Editing a minibinder against ClpS

The target was ClpS, a bacterial adapter protein that delivers substrates to the ATP-dependent Clp protease. Its site combined strands, helices and loops, with hydrophobic side chains lying among polar and charged ones.

Target sequence: MAGGADFGDGGPDGGTAVVTRTKTITKRPNLYRVLLLNDDYTPMEFVIHVVESFFQKNREEATRIMLHVHHHGVGECGIYSYEVAETKVTQVMDFARKHQHPLQCVMEKK

Starting binder, 90 residues: GTAEALRLIAEELRVLIEMFRNADATEEQIERVRREIRRELRKVRASTPQLAALKRAIEHLIERATQEHFLDADQRRSMRRQLERSLAQL

Modelled complex:
């Protein structure tokens, strides 16, 4: 089997649909950012605790993430597959509501 | 009321998310819907901490939804689930 026959892509349509085949081979994984949104009511210490507990950050890193959220309005806590990101969002939102804080956690495709 | 206004905005957002499934939506149509939703959202009084944070989350969703010309099924599902969580707080 000649590697060149894969294929000189310039085929006949000509056959540039072959180009499409090669692109599907190189698809990127679907990763999602999990983000916290700033609000004027959730205590800063609660945000640090959330970042430590749900995103496995140490205190120093969690404090930096909290300060970033505070100063920029939004901050990334981690990047995960769709299902893990969804679980993280749900856990954080449930935890914040249980403690009566309006903290919002969202996700978006990277 | 505030809750009814947010439910109406959520319906408009569902329409916006669906526009990104189809190649038929133009940049102008998308921006018009974005502007309308933002105008309606500004009218919502954020009288409680929960409503203020919710309004911010919806604003973030609008910004992210309008940065792309196409949303795949997972992105649409994620955005719909965010709306469901938001409305459940009402």
């Amino acid at each position: 089997m000649a590697g060149g026959a894969d294929f000189g892509d310039g085929g006949p349509d000509g056959g540039t649909a072959v180009v499409t085949r090669t692109k599907t081979i190189t698809k990127r994984p679907n990763l999602y950012r999990v983000l916290l949104l700033n609000d004027d009511y959730t205590p800063m210490e609660f945000v640090i605790h959330v970042v430590e507990s749900f995103f496995q950050k140490n205190r120093e890193e969690a404090t930096r993430i909290m300060l970033h959220v505070h100063h920029h309005g939004v901050g990334e806590c981690g990047i995960y597959s769709y299902e893990v990101a969804e679980t993280k969002v749900t856990q954080v939102m449930d935890f914040a509501r249980k403690h009566q804080h309006p903290l919002q956690c969202v996700m978006e495709k990277k | 009321g505030t809750a009814e206004a947010l439910r109406l905005i959520a319906e408009e957002l569902r329409v916006l998310i669906e526009m990104f499934r189809n190649a038929d939506a133009t940049e102008e149509q998308i921006e018009r819907v974005r502007r309308e939703i933002r105008r309606e959202l500004r009218k919502v009084r954020a009288s409680t901490p929960q409503l203020a944070a919710l309004k911010r989350a919806i604003e973030h969703l609008i910004e992210r939804a309008t940065q792309e010309h196409f949303l795949d099924a997972d992105q649409r599902r994620s955005m719909r689930r965010q709306l469901e969580r938001s409305l459940a707080q009402l």

All structures and outcomes here were computed, and none was measured in an experiment.

At the start, the binder met ClpS mainly through helices 3 and 4. On helix 3, Pro49 rested against target Tyr41 and Pro102, His60 lay against target Leu37, and Arg64 formed a salt bridge with target Glu108. On helix 4, Arg77 contacted target Tyr82, and Arg85 paired with target Glu86. Each trial edited the best design so far, called the reference, and was compared with it.

Trial 1 tried E28A, and predicted binding rose. Neither the glutamate nor the alanine at this helix 2 position kept a steady contact with ClpS, although binder Arg56 gained a hydrogen bond to the backbone of target Asn38. Alanine favors helices and may have steadied the binder, but the contacts did not establish a cause. The edit was carried forward.

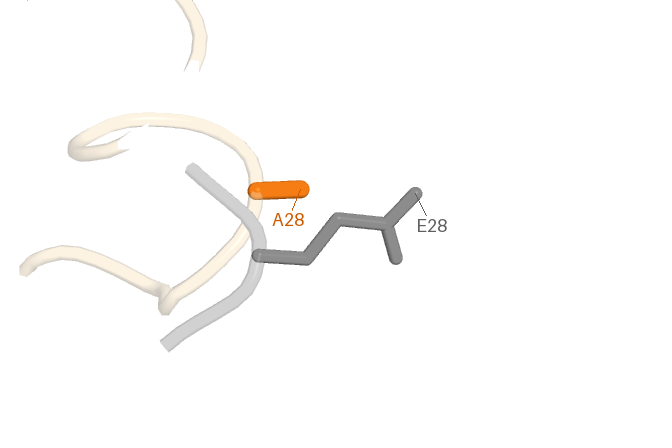
E28A, with no target residue near enough to draw; close-ups show the old side chain in gray, the new in orange and target residues in blue. These views use one predicted model apiece and draw its polar contacts as dashes; a bond that most other predictions lack is treated as absent in the text.

In trial 2, L54V amounted to a large predicted loss. Leu54, on binder helix 3, had no lasting target contact, and valine only grazed target Gln104. Binder Ala53 and Gln89 even gained contacts with target Gln104 and Arg97, respectively. Valine is shorter than leucine and branches next to the backbone, so it may have disturbed the binder's own packing. Leucine stayed.

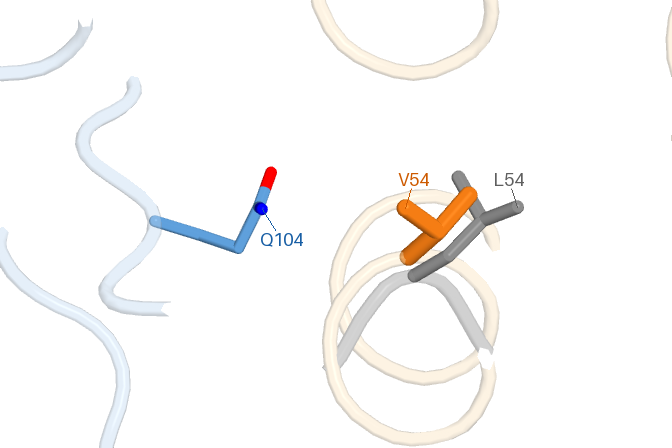
L54V, shown with target Gln104.

In trial 3, R81K seemed inconsequential for predicted binding. Arg81, on binder helix 4, had formed a salt bridge with target Glu86, whereas lysine merely brushed target Tyr82. Losing the bridge at no evident cost suggested that it contributed little. The reference was unchanged.

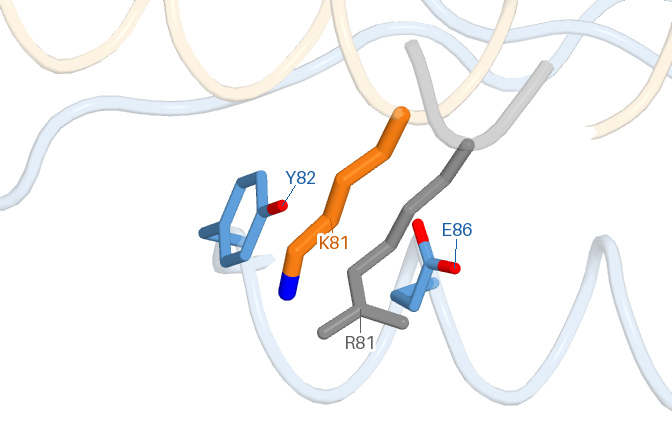
R81K, shown with target Tyr82 and Glu86.

After R85V in trial 4, the binder was predicted to hold ClpS far more loosely than the reference did. Arg85, on helix 4, had paired with target Glu86 while lying against target Val89 and Met93. With valine, the binder could not be placed reliably. Arginine offers a charged tip on a long, partly nonpolar stem, and valine probably lacked both the reach and the polarity needed. The edit was dropped.

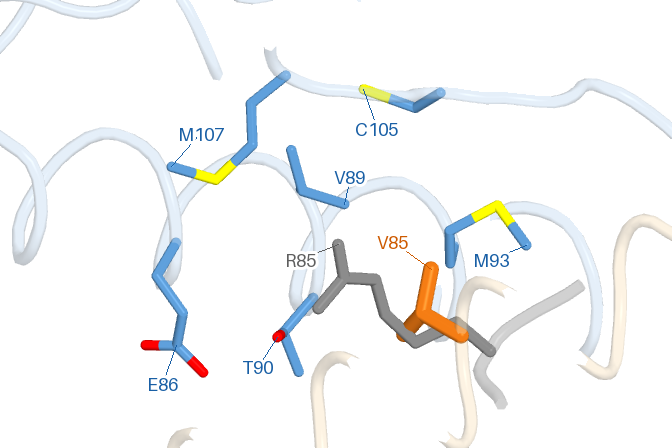
R85V, with target residues including Glu86, Val89, Thr90 and Met93.

In trial 5, M19L enhanced recognition of ClpS, according to the model. Neither side chain at this helix 1 position steadily touched the target. Elsewhere, binder Gln82 shifted its packing from target Val106 to Met107, binder Asp72 lost its salt bridge to target Lys109, and binder Asp74 left target Tyr82. Leucine may have adjusted the fold and thereby the interface. M19L joined E28A in the reference.

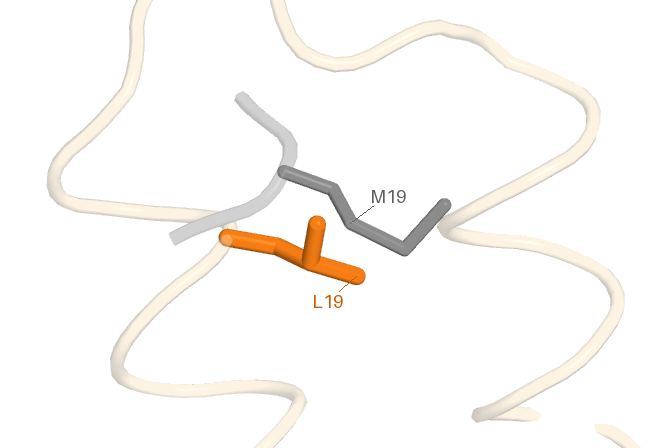
M19L, with the old binder laid onto the new pose and no target residue near enough to draw.

The edit in trial 6 was R81I, and the computed verdict was neutral. Isoleucine gave up the salt bridge to target Glu86 and only skimmed that residue and target Tyr82. Binder Arg64 gained a hydrogen bond to the backbone of target Met107, while binder His60 lost one to target Glu108. Even the positive charge at position 81 appeared dispensable, but the edit was not adopted.

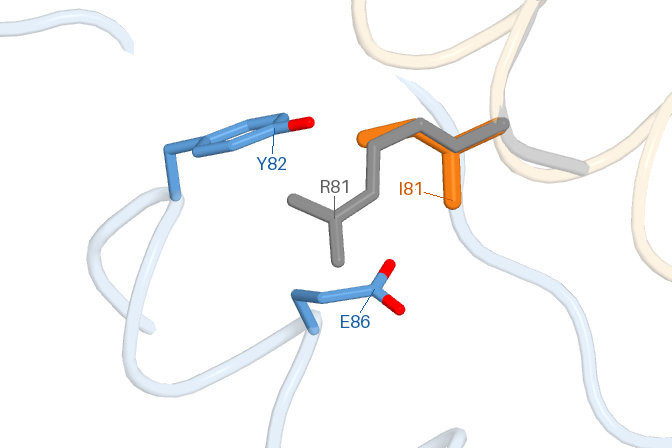
R81I, shown with target Tyr82 and Glu86.

Trial 7 tried S78A, and predicted binding dropped sharply. Both side chains at this helix 4 position sat against target Tyr82, but hydrogen bonds disappeared between binder His60 and target Glu108, and between binder Asp72 and target Asn30. Removing the hydroxyl may have shifted the binder's seating, though the local contact did not explain so large a loss. Serine stayed.

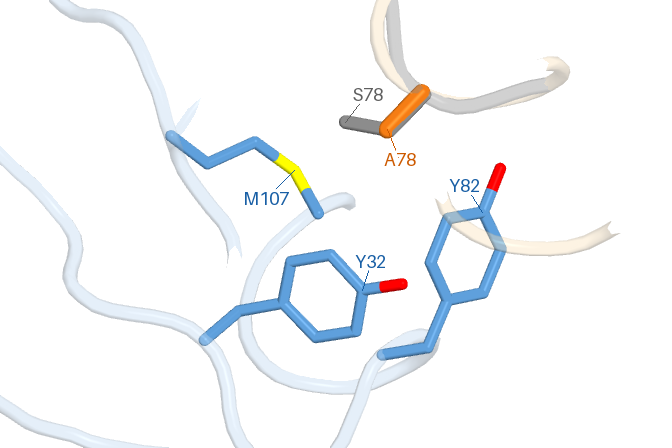
S78A, with target Tyr32, Tyr82 and Met107, and the old binder laid onto the new pose.

In trial 8, Q82W came out as a large loss for modelled binding. Gln82, on binder helix 4, had nestled against target Met107 and hydrogen-bonded to its backbone. The variant gave no trustworthy arrangement of the complex. A bulky, rigid ring probably could not fit where the slender amide had reached the target strand. The edit was discarded.

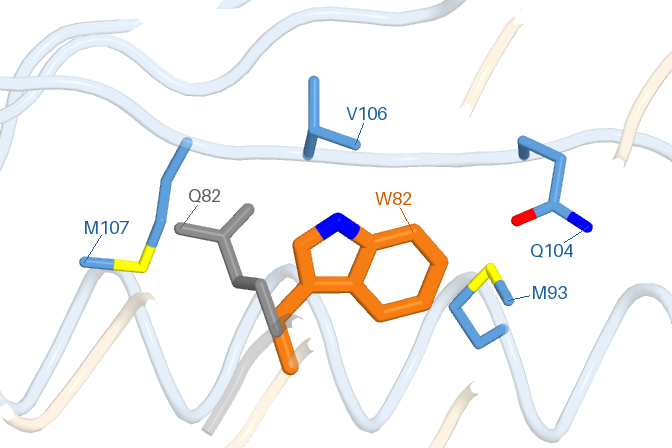
Q82W, laid onto the earlier design's pose, with target Met93, Gln104, Val106 and Met107.

Placed in the reference in trial 9, R77L appeared to make little difference to predicted binding. Leucine leaned on target Tyr82 from helix 4 as arginine had, suggesting that this contact needed nonpolar surface more than charge. Binder Asp72 regained its salt bridge with target Lys109, while binder His60 lost its hydrogen bond to target Glu108. The reference kept arginine.

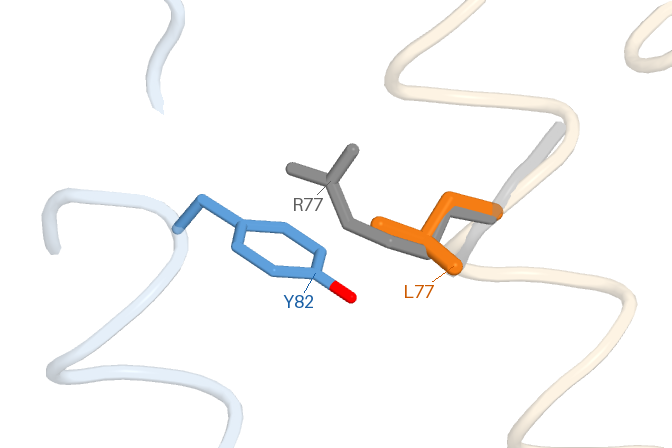
R77L, shown with target Tyr82.

After L61V in trial 10, the binder's predicted grip was far looser. Both leucine and valine at this helix 3 position made only glancing contact with target Val106, so the interface offered no explanation. As at binder position 54, valine may have supported the helix or its packing less well. The edit was dropped.

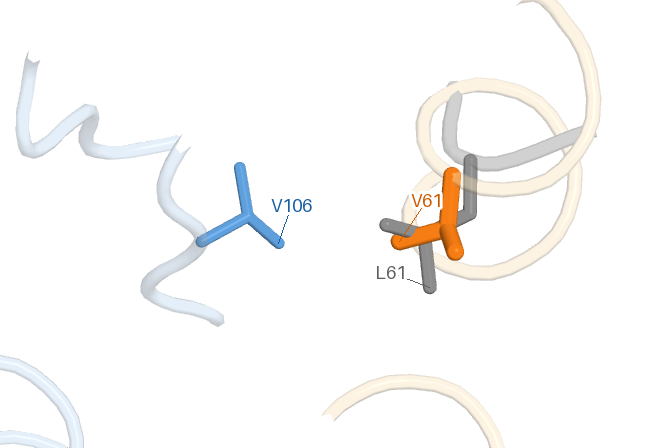
L61V, shown with target Val106.

In trial 11, Q75K greatly impaired recognition, per the model. Gln75, on binder helix 4, had touched target Tyr32 and Lys109, with a backbone hydrogen bond to that tyrosine. Lysine still touched the tyrosine but lost the bond and brought a positive charge near target Lys109, making repulsion a likely cause. Binder His60 also came away from target Leu37. Glutamine stayed.

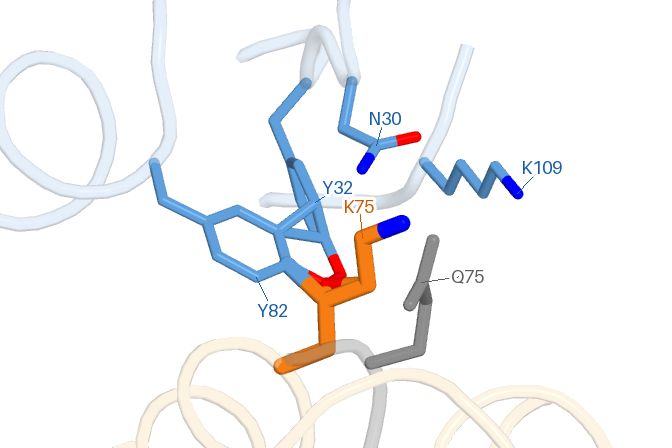
Q75K, shown with target Asn30, Tyr32, Tyr82 and Lys109.

The edit in trial 12 was S78E, and the computed verdict was strongly destabilizing for binding. Serine had fitted against target Tyr82, whereas glutamate left the binder without a dependable placement. Crowding, or repulsion from target Glu86, was plausible. Together with the alanine result, this suggested a need for a side chain both small and polar. The reference stood.

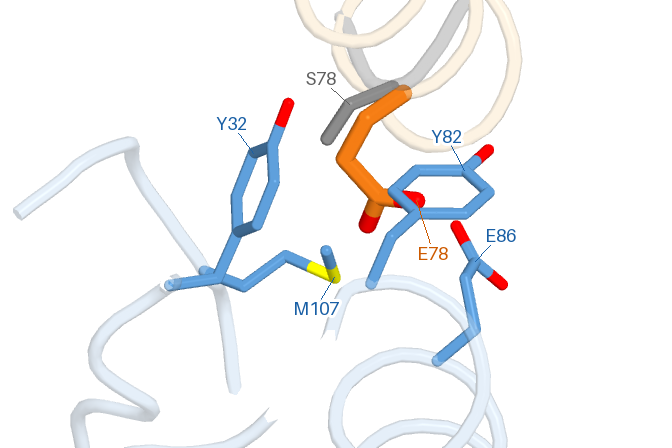
S78E, laid onto the earlier design's pose, with target Tyr32, Tyr82, Glu86 and Met107.

Trial 13 tried R85H, and modelled binding fell. In this reference, binder Arg85 paired with target Glu86, hydrogen-bonded to target Thr90 and lay against target Met93. Histidine, shorter and mostly uncharged, only just reached the threonine. As with valine, lost length and charge probably mattered, and arginine stayed.

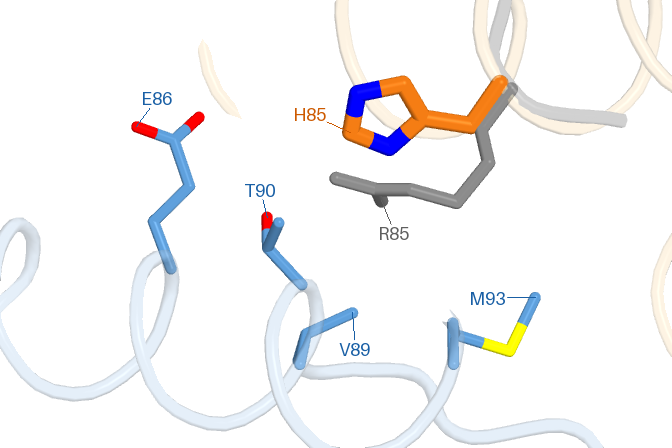
R85H, shown with target Glu86, Val89, Thr90 and Met93.

In trial 14, R81N was a non-event for predicted binding. Asparagine replaced the salt bridge with hydrogen bonds to target Tyr82 and Glu86. Charged, nonpolar and neutral polar residues had now fared alike here, suggesting that this position contributed little whatever its contacts. The edit was not kept.

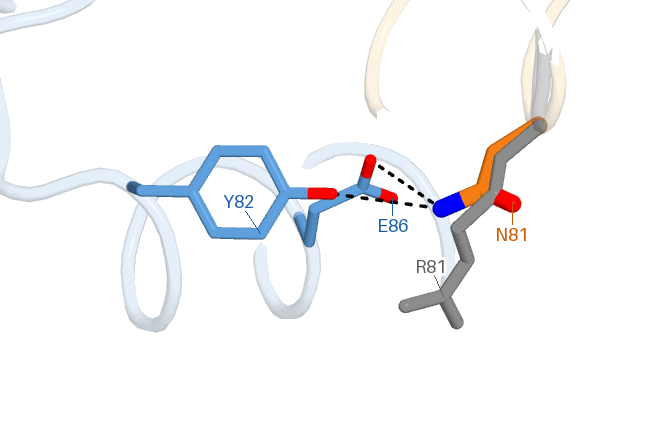
R81N, shown with target Tyr82 and Glu86.

Placed in the reference in trial 15, H60W appeared favorable to predicted binding. His60, on binder helix 3, had touched target Leu37 and hydrogen-bonded to target Glu108. Tryptophan gave up that bond and spread across target Leu35, Leu37, Val106 and Glu108. Covering this largely hydrophobic strand surface with a broad ring probably supplied the gain. Elsewhere, binder Asp74 replaced Ser78 against target Tyr82, binder Arg64 lost its packing against target Glu108, and binder Gln89 lost a hydrogen bond to target Arg97. The edit was carried forward.

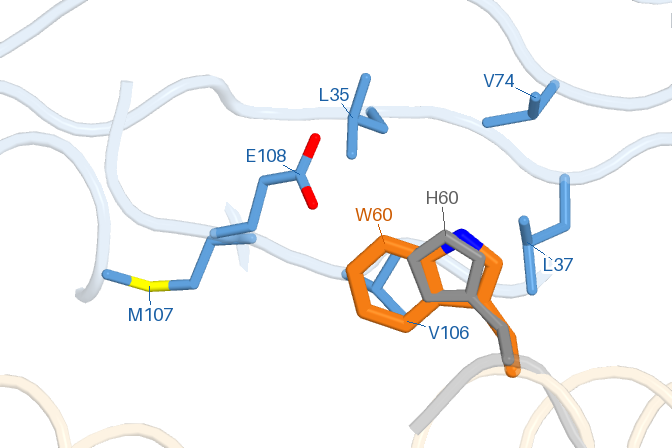
H60W, with target residues including Leu35, Leu37, Val106 and Glu108.

After Q82E in trial 16, the binder was expected to hold on far more loosely. Glutamate preserved glutamine's packing and hydrogen bond at target Met107 and also touched target Val106. Binder Arg85 moved from target Met93 to Val89, binder Gln89 regained its bond to target Arg97, and binder Asp74 left target Tyr82. These shifts did not readily explain the loss, which may have reflected the cost of partly burying an unpaired charge. Glutamine stayed.

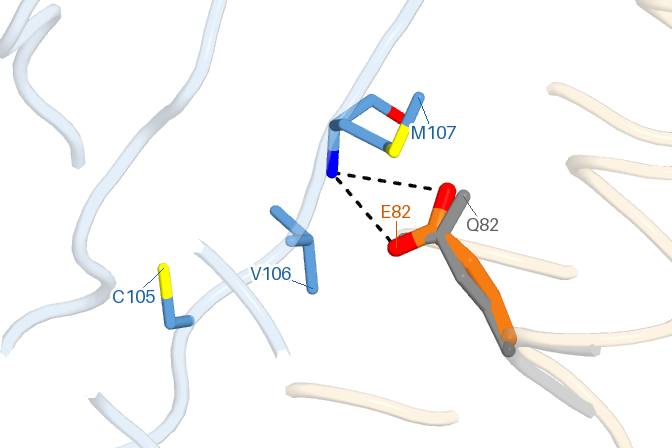
Q82E, shown with target Cys105, Val106 and Met107.

In trial 17, D74E left recognition about the same, per the model. Asp74, on binder helix 4, had rested against target Tyr82. The longer glutamate kept that contact, lay against target Tyr32 and hydrogen-bonded to target Asn30 and Tyr32, while binder Ser78 returned to target Tyr82. Competition from water and added flexibility may have offset the new bonds. The edit was not adopted.

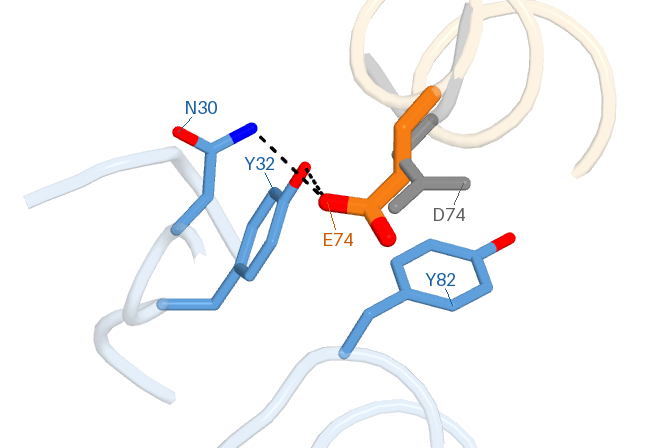
D74E, shown with target Asn30, Tyr32 and Tyr82.

The best design overall carried E28A, M19L and H60W. It was predicted to bind far better than the start, with a confidently modelled interface.

Final sequence: GTAEALRLIAEELRVLIELFRNADATEAQIERVRREIRRELRKVRASTPQLAALKRAIEWLIERATQEHFLDADQRRSMRRQLERSLAQL

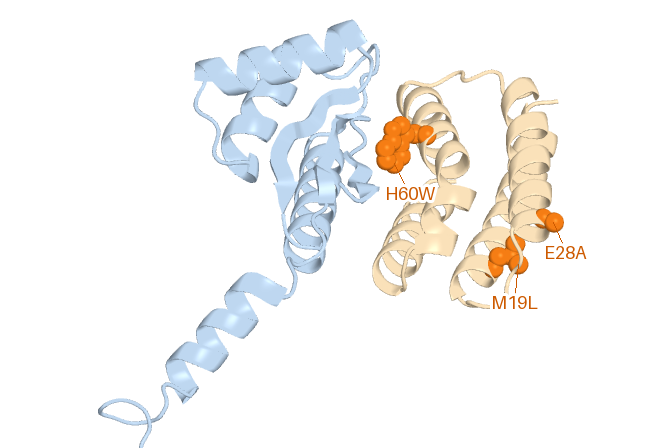
The whole final complex, with the target pale blue, the binder pale orange and side chains that differ from the start as orange spheres.

The predictions favored a broad aromatic ring at binder position 60, covering target Leu35, Leu37 and Val106. On helix 4, they favored glutamine at 75 beside target Tyr32 and Lys109, a small polar serine at 78, a neutral amide at 82 for the backbone of target Met107, and a long, positive arginine at 85 near target Glu86, Thr90 and Met93. Binder Pro49, Ala53, Ala57, Arg64, Asp72 and Gln89 also lined the interface but were never edited. Positions 74, 77 and 81 tolerated the replacements tried, and away from the interface, leucine at 19 and alanine at 28 were preferred. The predictions argued against positive charge at 75, alanine or glutamate at 78, bulk or negative charge at 82, shorter side chains at 85, and valine in place of the binder's leucines at 54 and 61.